Substitutions in an antibody Fv directed at DNA binding protein VP5

The target is DNA binding protein VP5, from Gokushovirinae environmental samples: MAKFVICSVMDNAVAAFMQPFFAKSVGEARRSFRDAVGDPKMEFNKHPEDYHLYQFGTWDDIGRFDLLAEPEKLASATDYSDVT

The starting Fv, numbered sequentially along each chain, is: VH: EVQLQQSGAELARPGASVKLSCKASGYTITEYDMQWVKQRPGQGLEWIGAIDPDDGETRYIQNFKGKATLTADKSSSTAYMQLSSLASEDSAVYYCARFGYAIPEDDMGYWGQGTSVTVSS VL: DIVMTQSPASLSMAIGEKVTIRCITSTDKPVYVNWYQQKPGEPPKLLISETKFLAPGVPSRFSSSGYGTDFVFTIENMLSEDVADYYCLQDSSYPYTFGGGTKLEIK

In silico complex, binder last:
């Protein structure tokens, strides 16, 4: 049985989550988020104080959602900005 | 506990092929890419390529295109690397690895113990 | 391909001295760098990921810093157990590439 994590990015400037996405794991979600923060063209790079990655639960390949009681913060864009 | 268990040492003649295996336990193999790394005796680490075990997508550094072929079998939780047209420069230790990160602890990296390949005439 | 130029290739240090190892990328595109330690007969062990994060269980005498293309790895107060080979790795852009390595020995 394969499970995927359900993720989204909170935009604090508008107090809303962006469109959710699936990832193979928490680690893969963090890597994707890290790479977006490192891209100078992305809003995550330009305003890192506003963006935070969350997990909402899991989804499996037989179509079952298993949601967390509360979204869990996985990372903040400021974790990966200004790496110097 | 996550473990990557690699197959045993290989002794091969020039021009032959070998297929190395890397069995993952303690996590679902489709959760992370599997990386392959070469290290010749007394030399540094050389990235060969990676496979996504979920869809079989592969990436290779140019030197290993046509030399290495990465595959994975989800049902056995095993990744494979086939090395073809073996030559003396292919004698090395080959690692499989799940690359990892310092945070969080469940995203830590894991490396297999390495498989020695010796090509002798 | 991004070339990671790691220096020095070897280094002899006395116990208690500060160790400094550098990696410089061949591109002006920013990358994140990971640092690995390898002892004889063992696979590499992650010490630092994403330029600045210390892996669990790694002593605080290890650190790293850098700008997107120029990176420094430091061991404060070298111990005999730090004798090993050290490698930087960029995993921001395919193909992933290691630095050439640094052999650290006791003087």
């Amino acid at each position: 049985m394969a499970k995927f994590v359900i993720c989204s990015v909170m935009d604090n400037a508008v107090a809303a989550f962006m469109q959710p996405f699936f990832a193979k794991s928490v680690g893969e979600a963090r890597r994707s988020f890290r790479d977006a923060v490192g891209d100078p063209k992305m809003e995550f790079n330009k305003h890192p104080e506003d963006y935070h990655l969350y997990q909402f639960g899991t989804w499996d390949d037989i179509g079952r959602f298993d949601l967390l009681a509360e979204p869990e913060k996985l990372a903040s864009a400021t974790d990966y900005s200004d790496v110097t | 506990e996550v473990q990557l268990q690699q197959s045993g040492a290989e002794l091969a003649r020039p021009g032959a092929s070998v297929k190395l295996s890397c069995k993952a336990s303690g996590y679902t193999i489709t959760e992370y890419d599997m990386q392959w790394v070469k290290q010749r005796p007394g030399q540094g680490l050389e990235w060969i390529g990676a496979i996504d075990p979920d869809d079989g997508e592969t990436r290779y550094i140019q030197n290993f295109k046509g030399k290495a072929t990465l595959t994975a079998d989800k049902s056995s939780s095993t990744a494979y690397m086939q090395l073809s047209s073996l030559a003396s420069e292919d004698s090395a230790v080959y690692y499989c690895a799940r690359f990892g990160y310092a945070i969080p602890e469940d995203d830590m990296g894991y490396w297999g113990q390495g498989t020695s390949v010796t090509v002798s005439s | 391909d991004i070339v990671m130029t790691q220096s020095p290739a070897s280094l002899s240090m006395a116990i208690g001295e500060k160790v400094t190892i550098r990696c410089i990328t061949s591109t002006d595109k920013p990358v994140y760098v990971n640092w690995y330690q390898q002892k004889p007969g063992e696979p590499p062990k992650l010490l630092i990921s994403e330029t600045k994060f210390l892996a669990p269980g790694v002593p605080s005498r290890f650190s790293s810093s850098g700008y997107g293309t120029d990176f420094v790895f430091t061991i404060e107060n070298m111990l005999s157990e730090d004798v090993a080979d050290y490698y930087c790795l960029q995993d921001s852009s395919y193909p992933y590439t290691f630095g050439g390595g640094t052999k650290l020995e006791i003087k």

Every structure described here, and every gain, loss or lack of change in binding, comes from computation rather than measurement.

1. The first variant combines heavy-chain I103L/D107P with light-chain D91F. In the starting Fv, the initial reference, heavy-chain I103 and D107 only graze the target, while light-chain D91 forms a salt bridge and a backbone hydrogen bond with target R34. Computed binding goes down. No reliable complex emerges, so new contacts are unknown. Depriving R34 of an acidic partner is a plausible cause, although proline could also distort CDR-H3.

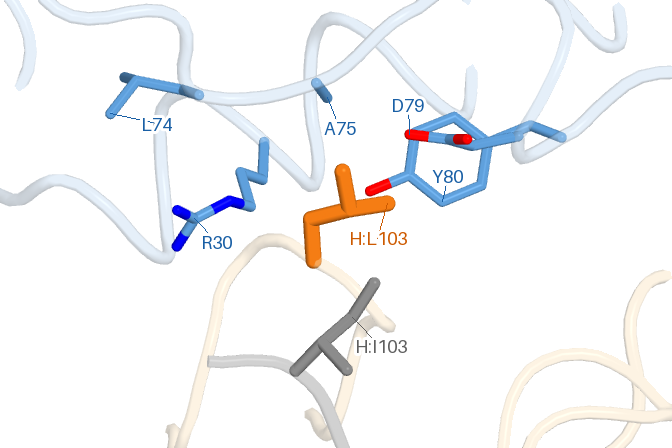
Heavy-chain I103L overlaid on the reference pose, with the old side chain gray, the new one orange, and target residues including R30, D79 and Y80 blue. Only one of the repeated predictions is pictured each time, with dashes for its possible hydrogen bonds; the text counts only contacts that most of the models share.

2. Heavy-chain D52I is paired with light-chain T51F. The aspartate, in CDR-H2, forms a salt bridge with target K24; the threonine, in CDR-L2, has no consistent contact. This variant scores below the reference, and its placement on the target is uncertain. Isoleucine cannot pair with the lysine's charge, which may explain the decline, but the bulky phenylalanine could contribute.

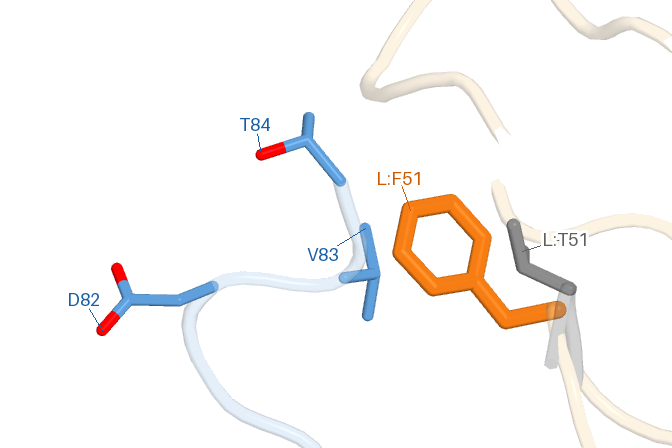
Light-chain T51F overlaid on the reference pose, with target D82, V83 and T84.

3. The single substitution light-chain K52H alters a CDR-L2 lysine that brushes target T78, D79 and S81. The result is expected to be a weaker binder. With no dependable structure, the reason is tentative: histidine is shorter and mostly uncharged, so it may lose an attraction to the acidic surface around target D79.

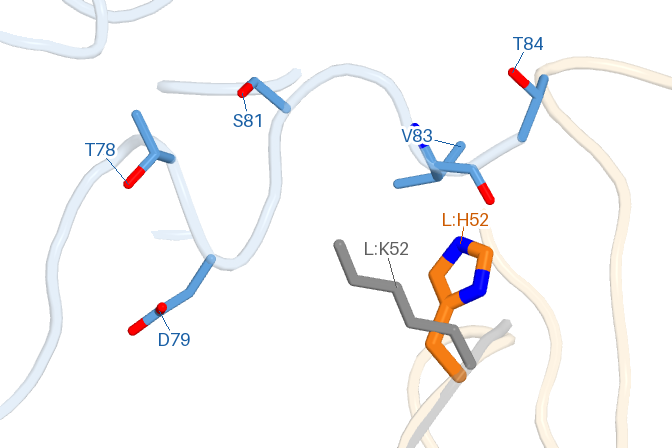
Light-chain K52H overlaid on the reference pose, with target T78, D79 and S81.

4. Heavy-chain D33N accompanies light-chain Y32P. The aspartate lies near the like charge of target E28. The tyrosine, in CDR-L1, rests against target R34, G38 and Y80 and hydrogen-bonds to the Y80 backbone. Computed binding falls, and no clear binding mode is found. Any relief of charge repulsion is probably outweighed by losing the aromatic ring or constraining the loop with proline.

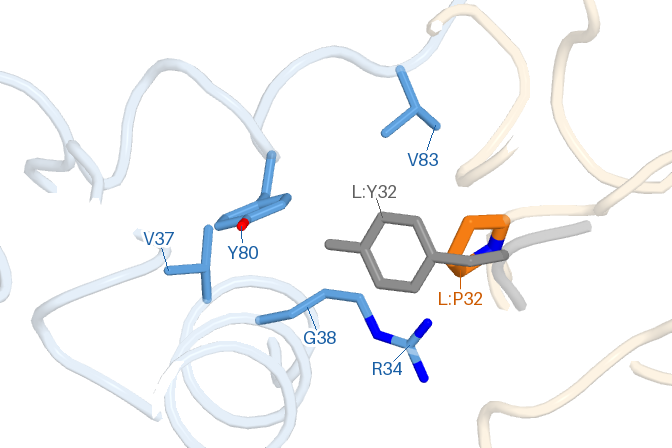
Light-chain Y32P overlaid on the reference pose, with target R34, G38 and Y80.

5. Heavy-chain D52Y and light-chain Y32N replace, respectively, the partner of target K24 and the ring lying against target R34, G38 and Y80. The pair scores below the reference. The complex cannot be modelled with confidence, but either loss could be responsible: tyrosine has no negative charge, and asparagine offers little packing surface.

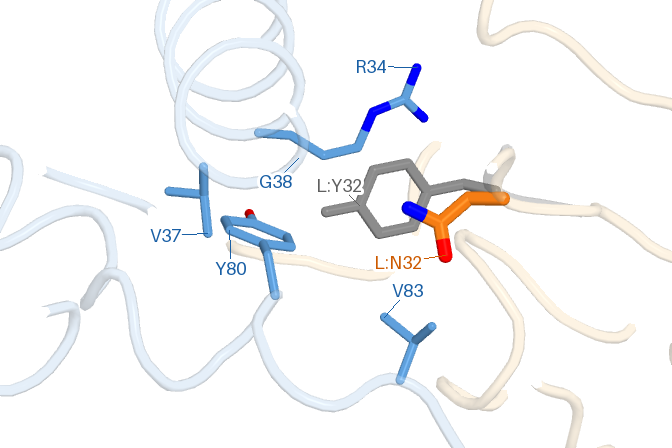
Light-chain Y32N overlaid on the reference pose, with target R34, G38 and Y80.

6. Heavy-chain D52S comes with light-chain Y32H/S92V. These alter the same salt bridge and aromatic contact, plus a CDR-L3 serine in marginal contact with target R34. A weaker binder is expected, and its orientation is unresolved. Histidine keeps a ring, though a smaller and more polar one; its effect cannot be separated from the lost charge or the added valine.

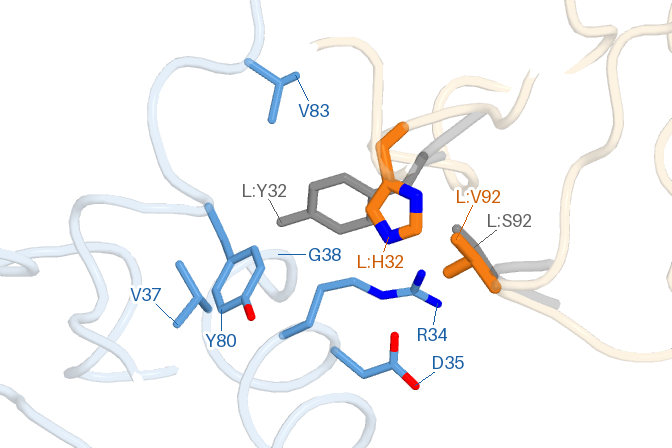
Light-chain Y32H/S92V overlaid on the reference pose, with target R34, D35, G38 and Y80.

7. Light-chain E50R/T51S changes neighboring CDR-L2 residues. The glutamate sits against target R34 and Y80 and forms a salt bridge with R34, whereas the threonine makes no lasting contact. Computed binding goes down. No trustworthy structure results, but charge reversal is the likely cause, since it would set one arginine against another.

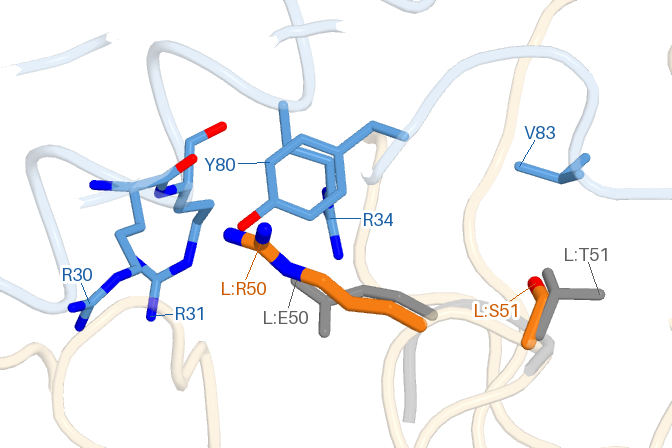
Light-chain E50R/T51S overlaid on the reference pose, with target R30, R31, R34 and Y80.

8. Light-chain Y32E/D91G replaces both the ring that lies against target R34 and the aspartate that pairs with it. The variant scores below the reference and has no well-defined placement. A new acid at position 32 apparently cannot make up for the aromatic surface and the existing salt bridge together.

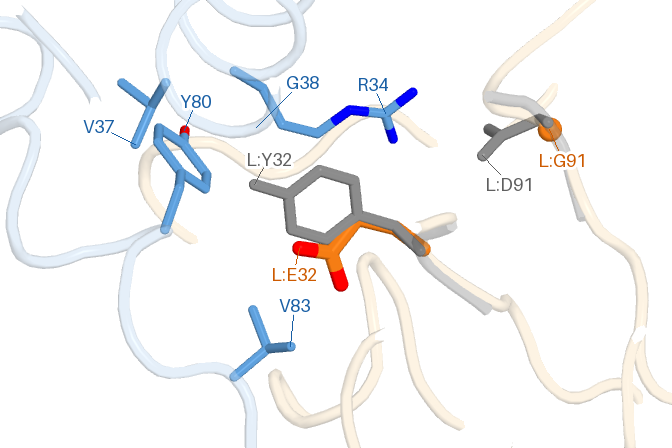
Light-chain Y32E/D91G overlaid on the reference pose, with target R34, G38 and Y80.

9. Heavy-chain Y32F and light-chain Y32F each remove a hydroxyl. The heavy-chain tyrosine contacts target S25, and the light-chain tyrosine supplements its packing with a hydrogen bond to the target Y80 backbone. Computed binding drops, leaving the new contacts uncertain. Because both rings remain, at least one hydroxyl appears useful, more plausibly the light-chain one.

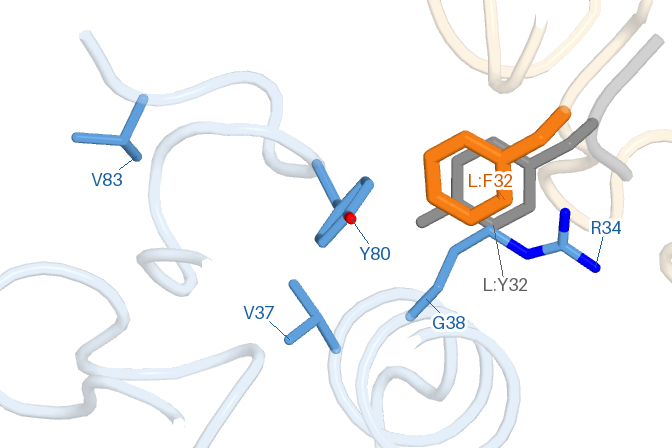
Light-chain Y32F with target R34, G38 and Y80.

10. Heavy-chain D33E/Y101S is combined with light-chain Y32W. Heavy-chain D33 lies near target E28, heavy-chain Y101 leans on and hydrogen-bonds to target R31, and the light-chain tyrosine covers target R34, G38 and Y80. Computed binding is about unchanged, and the starting Fv remains the reference. Neither new heavy-chain residue holds a steady contact. The tryptophan still meets target R34 and Y80, without the hydrogen bond, and light-chain D91 gains a salt bridge to target R31. The larger ring, reduced repulsion and new charge pair may offset the losses.

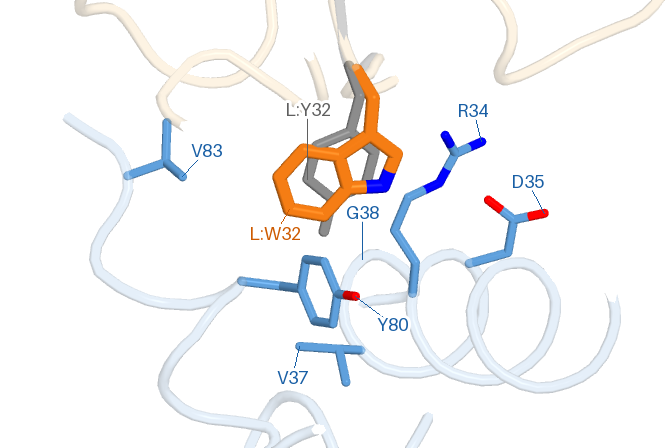
Light-chain Y32W with target R34, G38 and Y80.

11. Heavy-chain I103L is now paired with light-chain P30R. The isoleucine skims target R30, and the proline has no consistent contact. The variant scores roughly level with the reference and is not retained. The leucine contacts target D79 and Y80 and makes a backbone hydrogen bond with target R30. The new arginine lies along target G38, S81 and D82, hydrogen-bonds to the Y80 and S81 backbones, and forms a salt bridge with D82. These added contacts do not explain the neutral result.

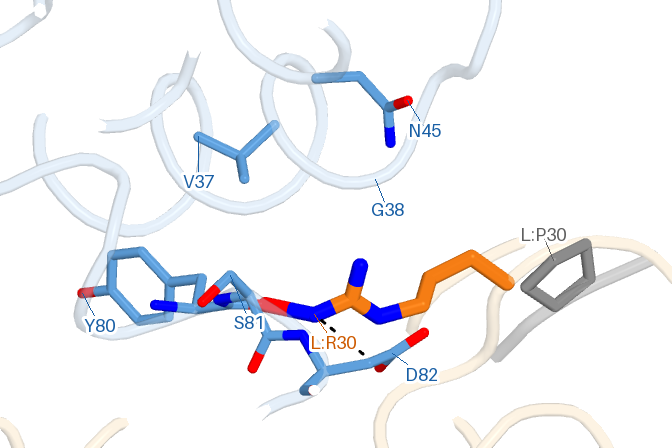
Light-chain P30R with target G38, Y80, S81 and D82.

12. Heavy-chain Y101V, alone, shortens the CDR-H3 residue that rests on and hydrogen-bonds to target R31. Computed binding goes up, and this variant becomes the reference. Valine gives up that hydrogen bond but nestles among target R31, R34 and Y80. Heavy-chain E31 also gains packing against target S25, and heavy-chain Y32 against target G27 and E28. A compact hydrophobic group probably suits the arginines' aliphatic stems and the Y80 ring, and may let CDR-H1 settle closer.

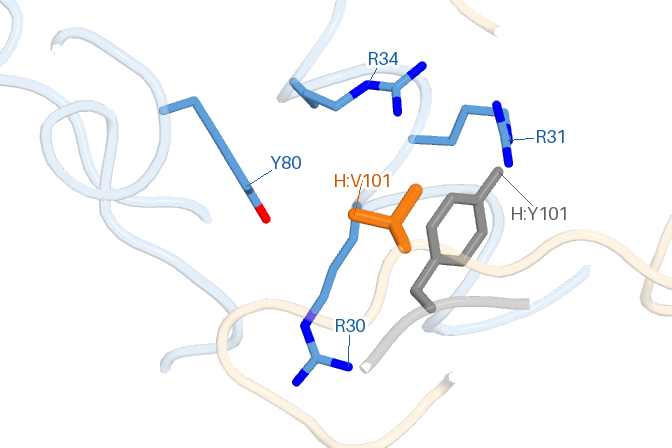
Heavy-chain Y101V with target R30, R31, R34 and Y80.

13. Heavy-chain D52Y and light-chain P30N are added to the valine-containing reference. Here the aspartate still pairs with target K24, and the proline now contacts target P40 and T84. The variant scores far below the reference, with no credible complex. Every variant lacking heavy-chain D52 has declined, which points to the salt bridge, although each carries other substitutions and the proline's packing may matter here too.

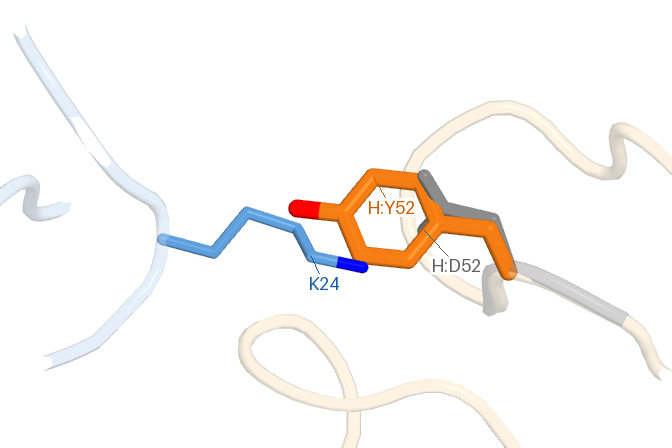
Heavy-chain D52Y overlaid on the reference pose, with target K24.

14. Light-chain T51S/F53M alters CDR-L2 residues that only glance off target V83 and D79, respectively. This variant is expected to be a stronger binder and becomes the reference. The serine has no steady contact, and the methionine remains marginal at D79. Between them, however, light-chain K52 gains hydrogen bonds to the backbones of target T78 and S81, while heavy-chain Y32 gains one to the target G27 backbone. The benefit may be indirect, with smaller or more flexible neighbors letting the lysine reach backbone carbonyls.

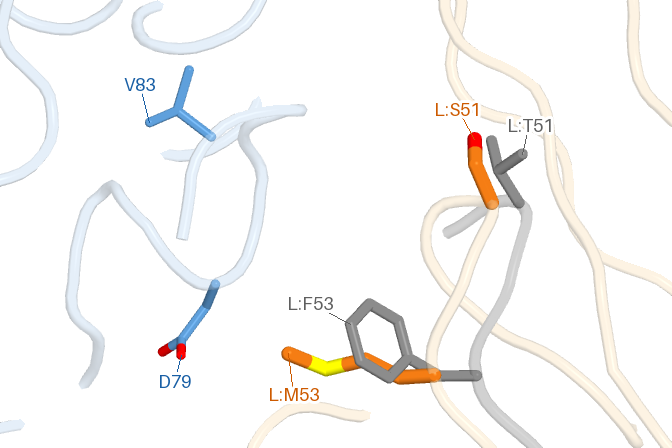
Light-chain T51S/F53M with target D79 and V83.

15. Heavy-chain V101E/D107T replaces the valine, now seated against target R30, R31 and Y80, and an aspartate lightly touching target G27 and R30. Computed binding goes down sharply, and no convincing arrangement is found. Despite the nearby arginines, glutamate may be costly to bury where valine fits. Removing the charge at heavy-chain position 107 could also contribute.

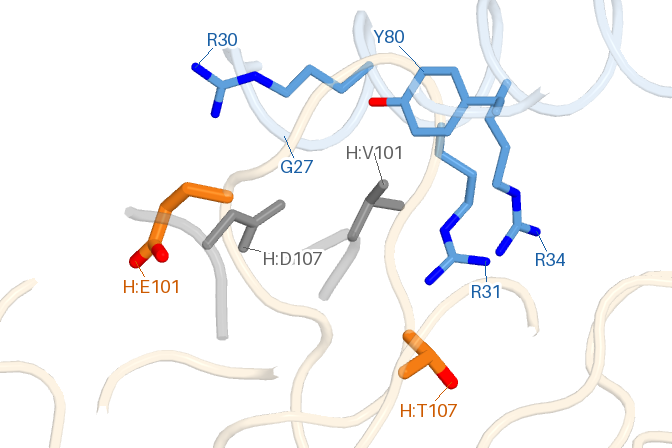
Heavy-chain V101E/D107T overlaid on the reference pose, with target G27, R30, R31, R34 and Y80.

16. Heavy-chain T30W/D54S/P104D changes a residue in each heavy-chain CDR. In the reference, the threonine grazes target K24, and the other two have no persistent contact. The variant scores above the reference and replaces it. The tryptophan makes no steady contact and the serine only brushes K24, but heavy-chain D104 forms a salt bridge with target R30. Heavy-chain D107 also settles against R30, heavy-chain V101 gains a backbone hydrogen bond with target Y80, and light-chain Y96 hydrogen-bonds to target R31. Some heavy-chain contacts with target S25, G27 and D79 are lost. The new charge pair is the likeliest explanation, though no variant isolates it.

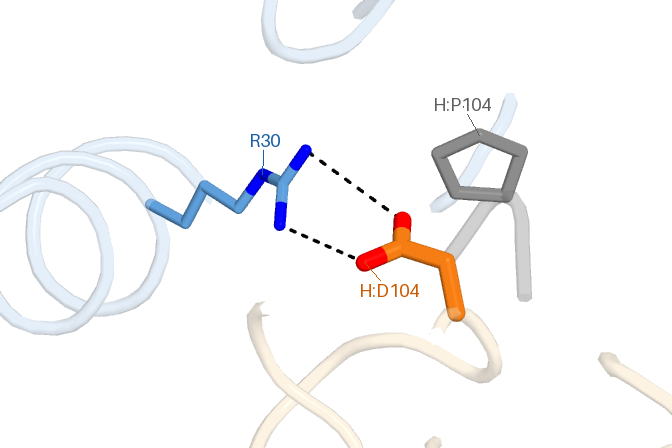
Heavy-chain P104D with target R30, the previous binder overlaid on the new pose.

The best design is variant 16, which carries heavy-chain T30W/D54S/Y101V/P104D and light-chain T51S/F53M. It scores far above the starting Fv, and its interface is predicted with moderate confidence.

Its sequence is: VH: EVQLQQSGAELARPGASVKLSCKASGYTIWEYDMQWVKQRPGQGLEWIGAIDPSDGETRYIQNFKGKATLTADKSSSTAYMQLSSLASEDSAVYYCARFGVAIDEDDMGYWGQGTSVTVSS VL: DIVMTQSPASLSMAIGEKVTIRCITSTDKPVYVNWYQQKPGEPPKLLISESKMLAPGVPSRFSSSGYGTDFVFTIENMLSEDVADYYCLQDSSYPYTFGGGTKLEIK

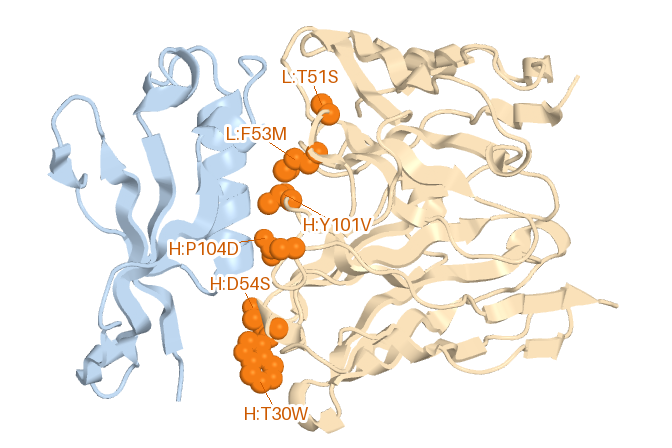
The whole final complex, with the target pale blue, the binder pale orange, and side chains that differ from the start as orange spheres.

For this surface of VP5, the predictions favor acidic side chains placed to meet particular basic residues. Heavy-chain D52 pairs with target K24, heavy-chain D104 with target R30, light-chain E50 with target R34, and light-chain D91 with target R31 and R34. Because these positions change only in combinations, their individual importance remains an inference.

Among these charges, the favored packing comes from a compact hydrophobic residue at heavy-chain 101 and a large aromatic at light-chain 32, both near target R34 and Y80. Valine at the former is the only gain traced to a single substitution. Tyrosine suits the latter, and tryptophan appears tolerable in one combination. At the edges, the models favor lysine at light-chain 52, reaching the backbones of target T78 and S81 from between serine and methionine, and they keep heavy-chain E31 and Y32 against target S25 and G27.

The predictions argue against removing or reversing the paired acids, exchanging light-chain K52 for histidine and, less directly, shrinking light-chain Y32 or putting a negative charge at heavy-chain 101. Extra peripheral contacts, such as those of arginine at light-chain 30, do not necessarily raise computed binding.